Side-chain replacements in a minibinder against a VapC family toxin

The target is a VapC family toxin from a type II toxin-antitoxin system of Phyllobacteriaceae.

Target sequence: MKGFLVDTSVLSQIAPGRVSDAAAQWFRDNDGSLYLPVVALSEIRQGVARLERMGASRKAETLSLWFEETMAAFSDFLVPISARIALEAGALSDRANAIGKNPGYADILIAATALVSEMPVATRNLRHFKPLGIACLDPLSNVS

Starting binder: GSEERERLRKEYAALLEELQEKLAGHEAKYEKFDSLVAAMDGDDPDLDEHEERRSPAWTYIFLTGRRVRGVLRRLAELA

Here is the predicted structure of the unmutated complex.
Amino acid sequence: MKGFLVDTSVLSQIAPGRVSDAAAQWFRDNDGSLYLPVVALSEIRQGVARLERMGASRKAETLSLWFEETMAAFSDFLVPISARIALEAGALSDRANAIGKNPGYADILIAATALVSEMPVATRNLRHFKPLGIACLDPLSNVS
Amino acid sequence: GSEERERLRKEYAALLEELQEKLAGHEAKYEKFDSLVAAMDGDDPDLDEHEERRSPAWTYIFLTGRRVRGVLRRLAELA
């Protein structure tokens, strides 16, 4: 499978607000090759729920509408957690602990999804994935 | 079958109307953007293209475009 597994840190670059030309260009250039791990949906939903609980109702409504549009737009490109991904996540978590790392489980699931799907992770947080041995890149890293 | 093809055609038509509405807002943003680019080209060698920003509507235009491409792909599979 050829493409990029996009984590929440990159997907949020096109959330409501001003989108930079760099983000816009990267998403447009790679349209058709962008996949979302289902755990990213959980992270965005948690963000909406947090805004609602905190009384930031206008922000929560705006983010929720964007989230619904995003789910519809990526519906054919969502990568679910299969049994194979779950098994890989368990093994990956233990290997990370064995070298003294304690990654968050969302990052473990994203990494396992990337491994099974044979796709690099597009992330703003390279330090979360490089120690796990996962091919990854920051599409918005500094270019000159 | 024919019911699925008709449903997809209706979905396609609705998405095209939605895209046209989003594009109408995009032109207003582009007028400001074009003026900014013209000023940059004439005067400041230190100005960084990375500071250019697109309107919030770009996000919804991009996402709607993916939905349109998805429907077209499914229609092509039925042909």

All structures here are computed rather than measured, and so is every verdict on whether a change helps, harms or maintains binding.

1. The first round makes R54->H, L63->Y and R66->L in the binder's second helix, and the modelled interaction gets weaker. Neither the starting binder nor this variant settles into a reliable position on the target, so there are no trustworthy contacts to explain the difference. The starting design remains the parent sequence.

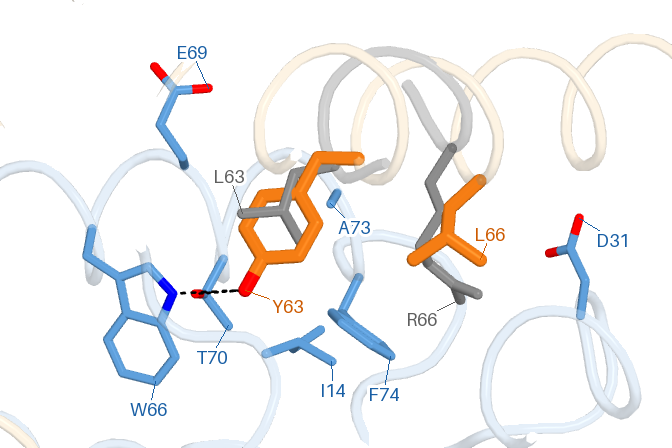
L63->Y and R66->L near target D31, E69, A73 and F74, with old side chains in gray, new ones in orange and target residues in blue. In every panel, a dashed line is a polar contact in that particular model; some don't hold up in repeat predictions, and the text doesn't count them.

2. E18->I and E21->A in the first helix, with R53->E in the second, are predicted to be damaging. Two acidic side chains become nonpolar and a positive charge is reversed, but with the binding mode unresolved, the loss cannot be traced to any of them.

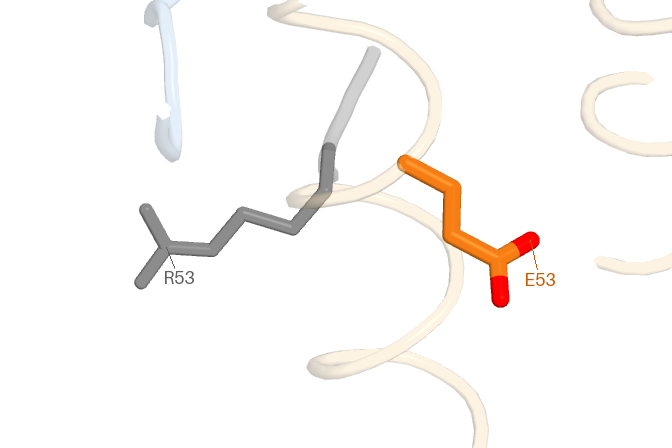
R53->E, with the old binder superimposed on the new pose and no target residue near enough to draw.

3. Combining E18->K in the first helix with Y60->I and L63->D in the second is predicted to weaken binding. The second helix gives up an aromatic ring and trades a leucine for a carboxylate. Again the model cannot place the binder with confidence, and the parent sequence stays.

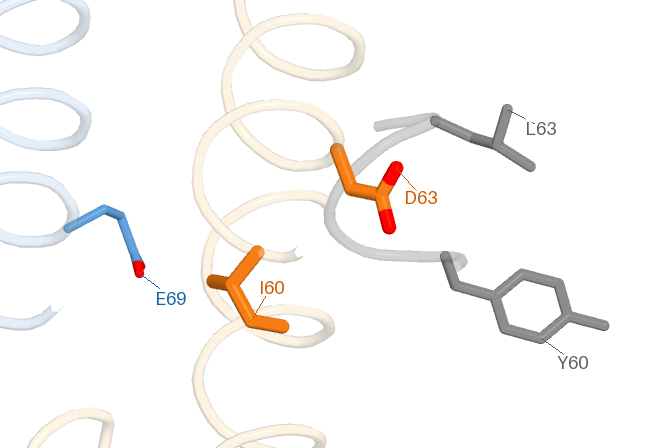
L63->D and Y60->I with target E69, the old binder overlaid on the new pose.

4. With L63->M and R67->M, both in the second helix, the modelled interaction gets weaker. Methionine keeps position 63 hydrophobic and removes the charge at 67, but no dependable interface emerges to show why this matters.

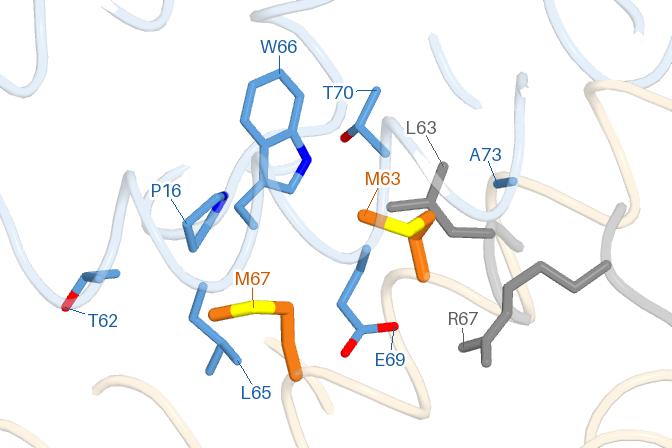
L63->M and R67->M alongside target W66, E69, T70 and A73.

5. This round pairs F33->Y in the first helix with F62->L in the second, and is predicted to be damaging. These are conservative replacements, one adding a hydroxyl and the other shrinking a hydrophobic side chain. The docking stays too uncertain to separate their effects.

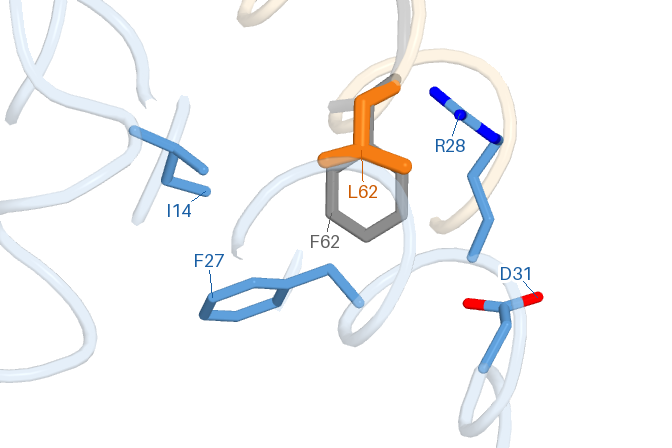
F62->L with target I14, F27, R28 and D31.

6. E52->Q and R67->L are predicted to weaken binding. They remove one negative and one positive charge from the second helix, leaving the net charge unchanged. No reliable contacts account for the result.

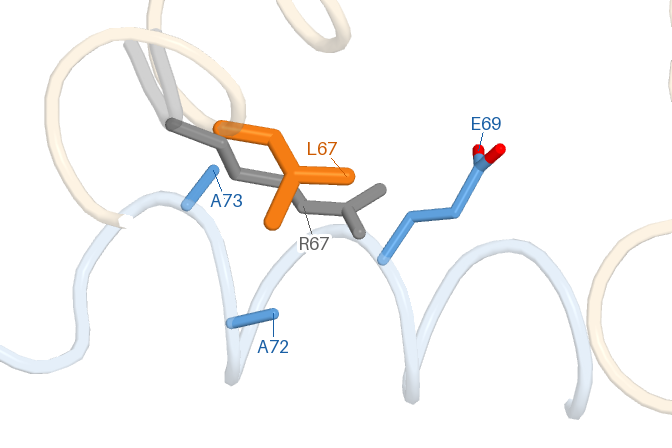
R67->L beside target E69, A72 and A73.

7. Three arginines of the second helix are replaced in R53->Q, R67->N and R73->D, and the modelled interaction gets weaker. The binder becomes appreciably more negative, though without a settled binding mode that is no proof that charge is the cause.

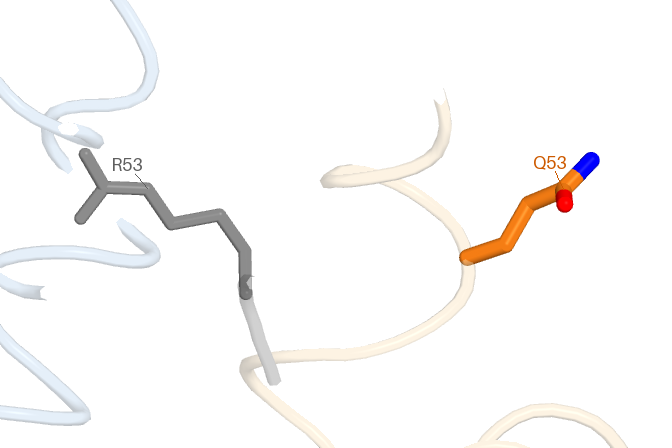
R53->Q, shown with the old binder aligned to the new pose and no target residue within drawing range.

8. K29->E in the first helix, plus W58->D and L63->W in the second, is predicted to be damaging. The second helix loses its tryptophan at one position and gains one at another. Where either ring would meet the target is uncertain.

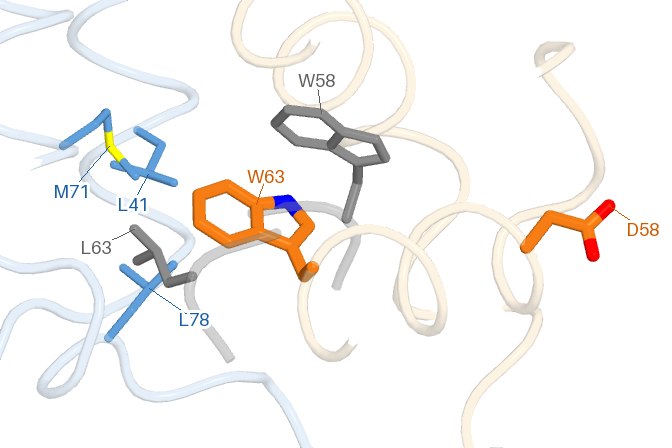
L63->W and W58->D with target L41, M71 and L78, the old binder superimposed on the new pose.

9. The modelled interaction gets weaker with F33->L and Y60->D. Each helix loses an aromatic side chain, which could affect the binder's own packing as well as its surface, but the model offers no firm contacts to decide this.

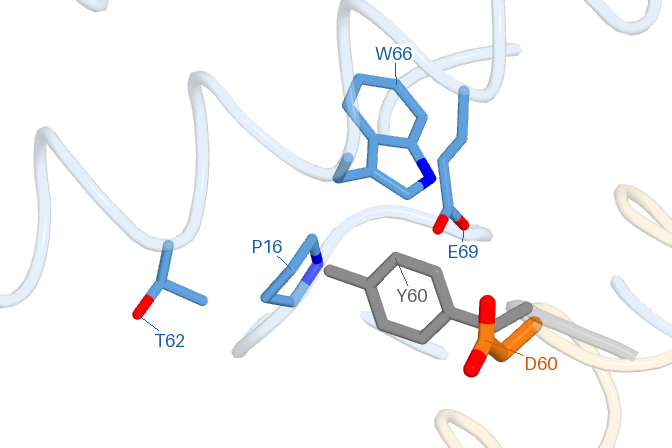
Y60->D near target P16, T62, W66 and E69.

10. R54->H, P56->Y and L63->D together are predicted to weaken binding. Replacing proline restores a backbone NH to the second helix, yet in this combination, with a bulky tyrosine in its place, the binder still finds no well-defined site.

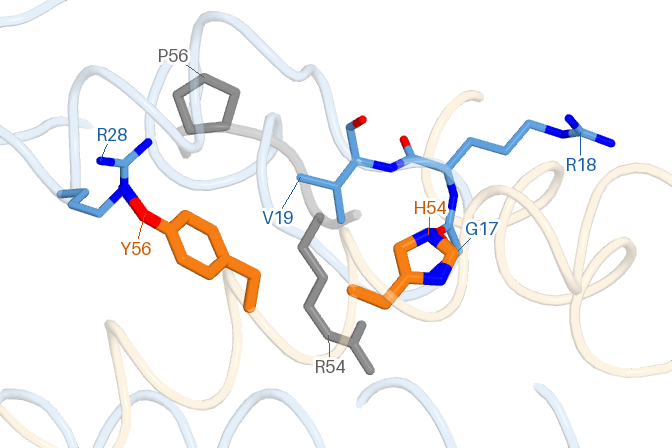
R54->H and P56->Y with target G17, R18, V19 and R28, the old binder overlaid on the new pose.

11. The next set, E52->D, R53->H and Y60->V, is predicted to be damaging. All three second-helix side chains get shorter, and aspartate and valine are relatively poor helix formers. That might contribute, but there is no credible interface to check it against.

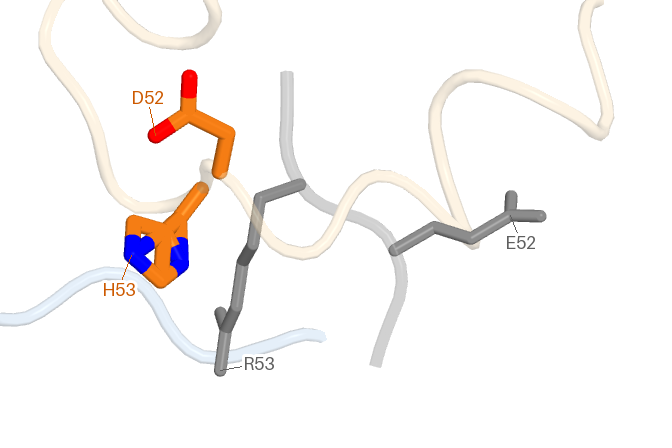
E52->D and R53->H, with the old binder aligned to the new pose and no target residue close enough to show.

12. For E52->R, L63->Y and R73->V, all in the second helix, the modelled interaction gets weaker. As in round 1, tyrosine at 63 arrives with other changes in a binder of uncertain placement, so it cannot be judged alone.

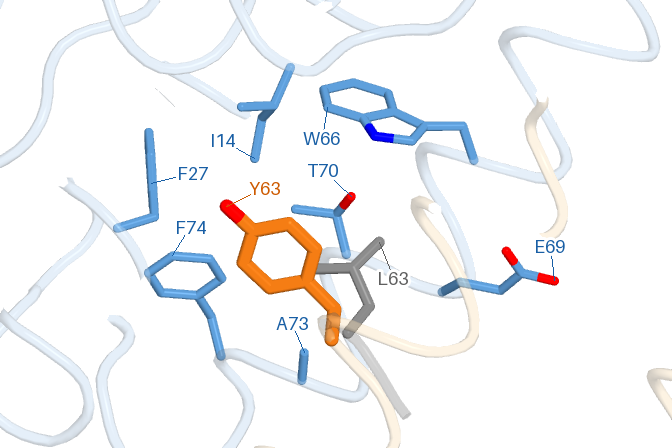
L63->Y among target I14, F27, W66, T70 and F74.

13. R67->Y and R69->K are predicted to weaken binding. The second helix exchanges one arginine for an aromatic ring and another for a different positive group. Contacts again give no explanation, and the starting design is still the parent sequence.

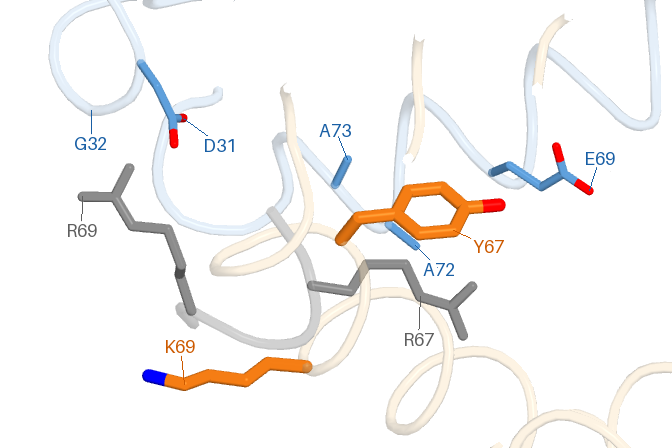
R67->Y and R69->K near target D31, E69, A72 and A73.

14. With E31->A in the first helix and P56->T in the second, the modelled interaction gets much stronger. The binder now has a well-defined position, with its second helix against the target. Binder T56 rests on target P16 and hydrogen-bonds to the backbone of target G17. A small polar residue plausibly suits this loop because it can approach closely and donate a hydrogen bond, which proline cannot do. Binder A31 makes no lasting contact, but it could help indirectly by favoring the helix or removing a charge, so neither replacement gets sole credit. This variant becomes the parent sequence.

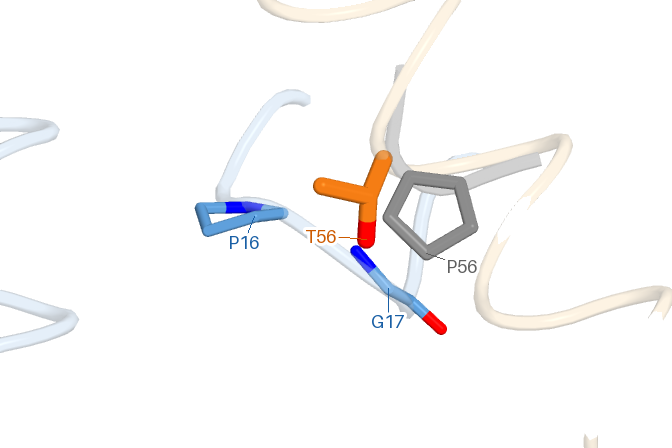
P56->T beside target P16 and G17.

15. R66->Q and R67->L, neighbors in the second helix, are predicted to weaken binding greatly. In the parent sequence, binder R66 forms a salt bridge with target D31, hydrogen-bonds to the backbone of target D31 and A73, and lies against target A73 and F74. Glutamine manages only a hydrogen bond to D31 and contact with A73. Binder L67 still touches target A72 and A73, as the arginine did, but cannot form its salt bridge with target E69.

Farther along, binder T56 loses its hydrogen bond to target G17, and new contacts from binder S55 to target V19 and binder T59 to target W66 do not compensate. The likely lesson is that this acidic surface needs charge pairing as well as packing, although the two replacements are not separated. Both are discarded.

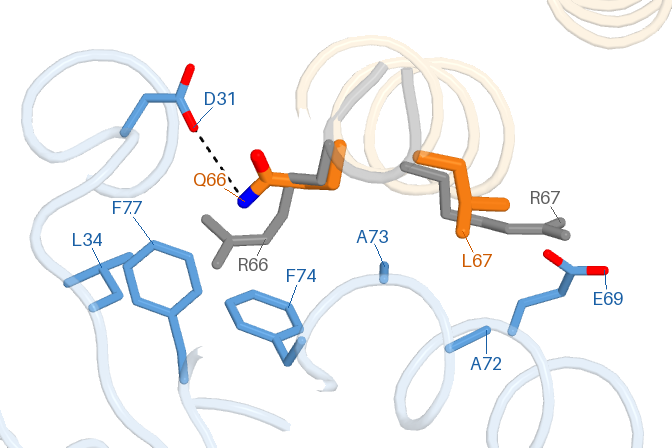
R66->Q and R67->L with target D31, E69, A72, A73 and F74.

16. E52->D, F62->L and L63->K, all in the second helix, are predicted to be severely damaging. In the parent sequence, binder E52 touches target G17, binder F62 sits against target I14, F27 and D31, and binder L63 covers target E69, T70 and A73. The variant can no longer be placed reliably at all. Leucine may fill the space by I14 and F27 less well than a ring, and lysine may pay for burying its charge, even with target E69 nearby. The shorter aspartate might also fall short of the loop. These remain inferences, and the parent sequence is kept.

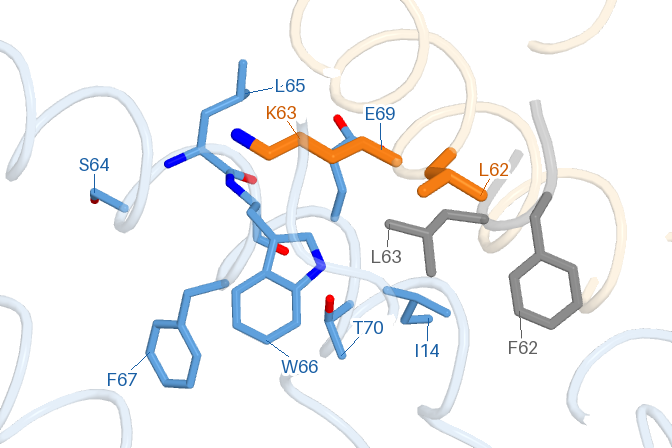
F62->L and L63->K with target I14, W66, E69 and T70, the variant superimposed on the earlier design's pose.

17. S55->N, Y60->E and F62->Y in the second helix make the modelled interaction weaker. Binder Y60 had packed against target P16, L65, W66 and E69 and hydrogen-bonded to the W66 backbone. Glutamate keeps none of this, perhaps because it lacks the ring and shares the charge of target E69. Binder S55 had touched target G17 and bonded to the V19 backbone, whereas N55 leans on V19 and bonds to target D21. Binder Y62 preserves the phenylalanine's contacts and adds a hydrogen bond to target D31, so it looks the least disruptive.

Elsewhere, binder W58 loses its packing on target I14 and V19. Salt bridges appear from binder K22 to target E69 and from binder R54 to target D21, but binder E51 also comes near that aspartate's like charge. The lost aromatic packing probably outweighs the polar gains, and none of the replacements is carried forward.

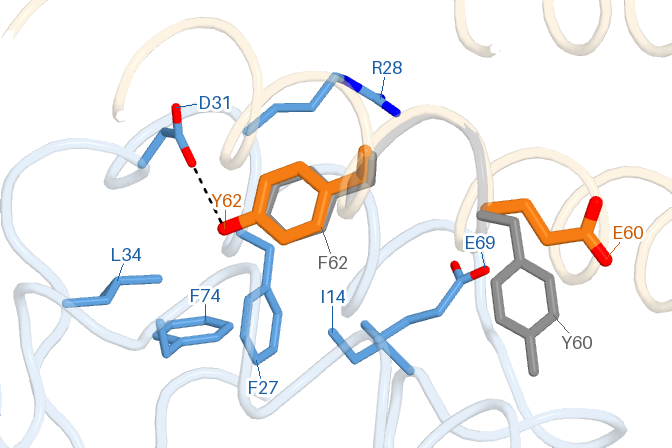
F62->Y and Y60->E with target I14, F27, D31 and E69.

18. Y30->F in the first helix, with G70->R and L72->E in the second, is predicted to strengthen binding greatly. Binder G70 had only grazed target D76. Arginine reaches across to pack against D76, form a salt bridge with it and hydrogen-bond to target S75, and it is also a better helix former than glycine. Binder positions 30 and 72 have no persistent target contact before or after, so R70 is the most plausible contributor, though it is not tested alone. Binder E18 also no longer sits near the like-charged target E69, while binder Y60 gives up its contacts with target P16 and L65. All three replacements are kept.

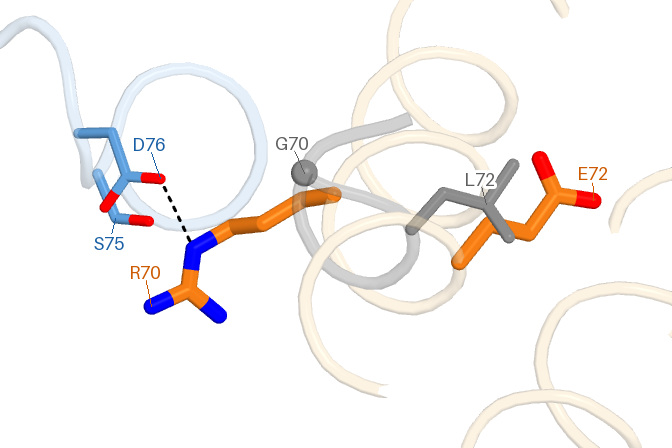
G70->R and L72->E with target S75 and D76.

The best design overall comes from round 18. It carries Y30->F, E31->A, P56->T, G70->R and L72->E, has a confidently modelled interface, and is predicted to bind far more strongly than the start.

Final binder: GSEERERLRKEYAALLEELQEKLAGHEAKFAKFDSLVAAMDGDDPDLDEHEERRSTAWTYIFLTGRRVRRVERRLAELA

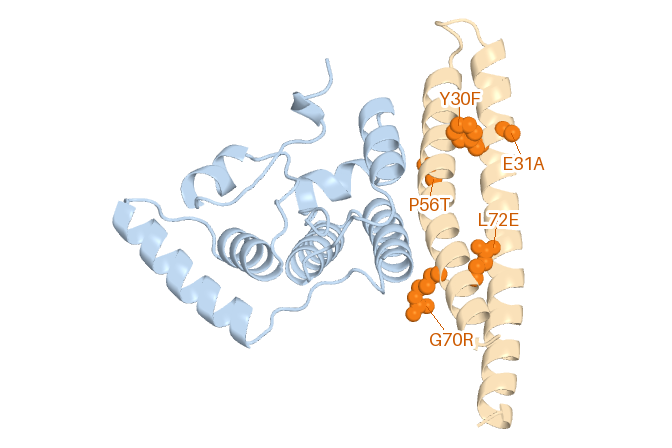
The whole final complex, with the target in pale blue, the binder in pale orange and side chains that differ from the start as orange spheres.

For this target, the predictions favor one binder helix presenting three kinds of side chain. First come small polar residues at the target's P16 to V19 loop. Binder S55, T56 and T59 hydrogen-bond to the backbone of that loop and the adjoining target I14, while binder E52 rests on target G17.

In the middle, the models favor aromatic and hydrophobic residues. Binder W58 packs on target I14, V19 and A24, binder F62 on target I14, F27 and D31, binder Y60 on target W66 and E69, and binder L63 on target E69, T70 and A73.

At the far end, they favor arginines facing the target's acids. Binder R66 and R69 pair with target D31, binder R67 with target E69, and binder R70 with target D76.

The predictions argue against neutralizing binder positions 66 and 67, putting charges at 60 or 63, or giving up the ring at 62, and they lean against proline at 56 and glycine at 70. Every round changes several residues at once, so these single-position preferences are inferred from the contacts rather than isolated.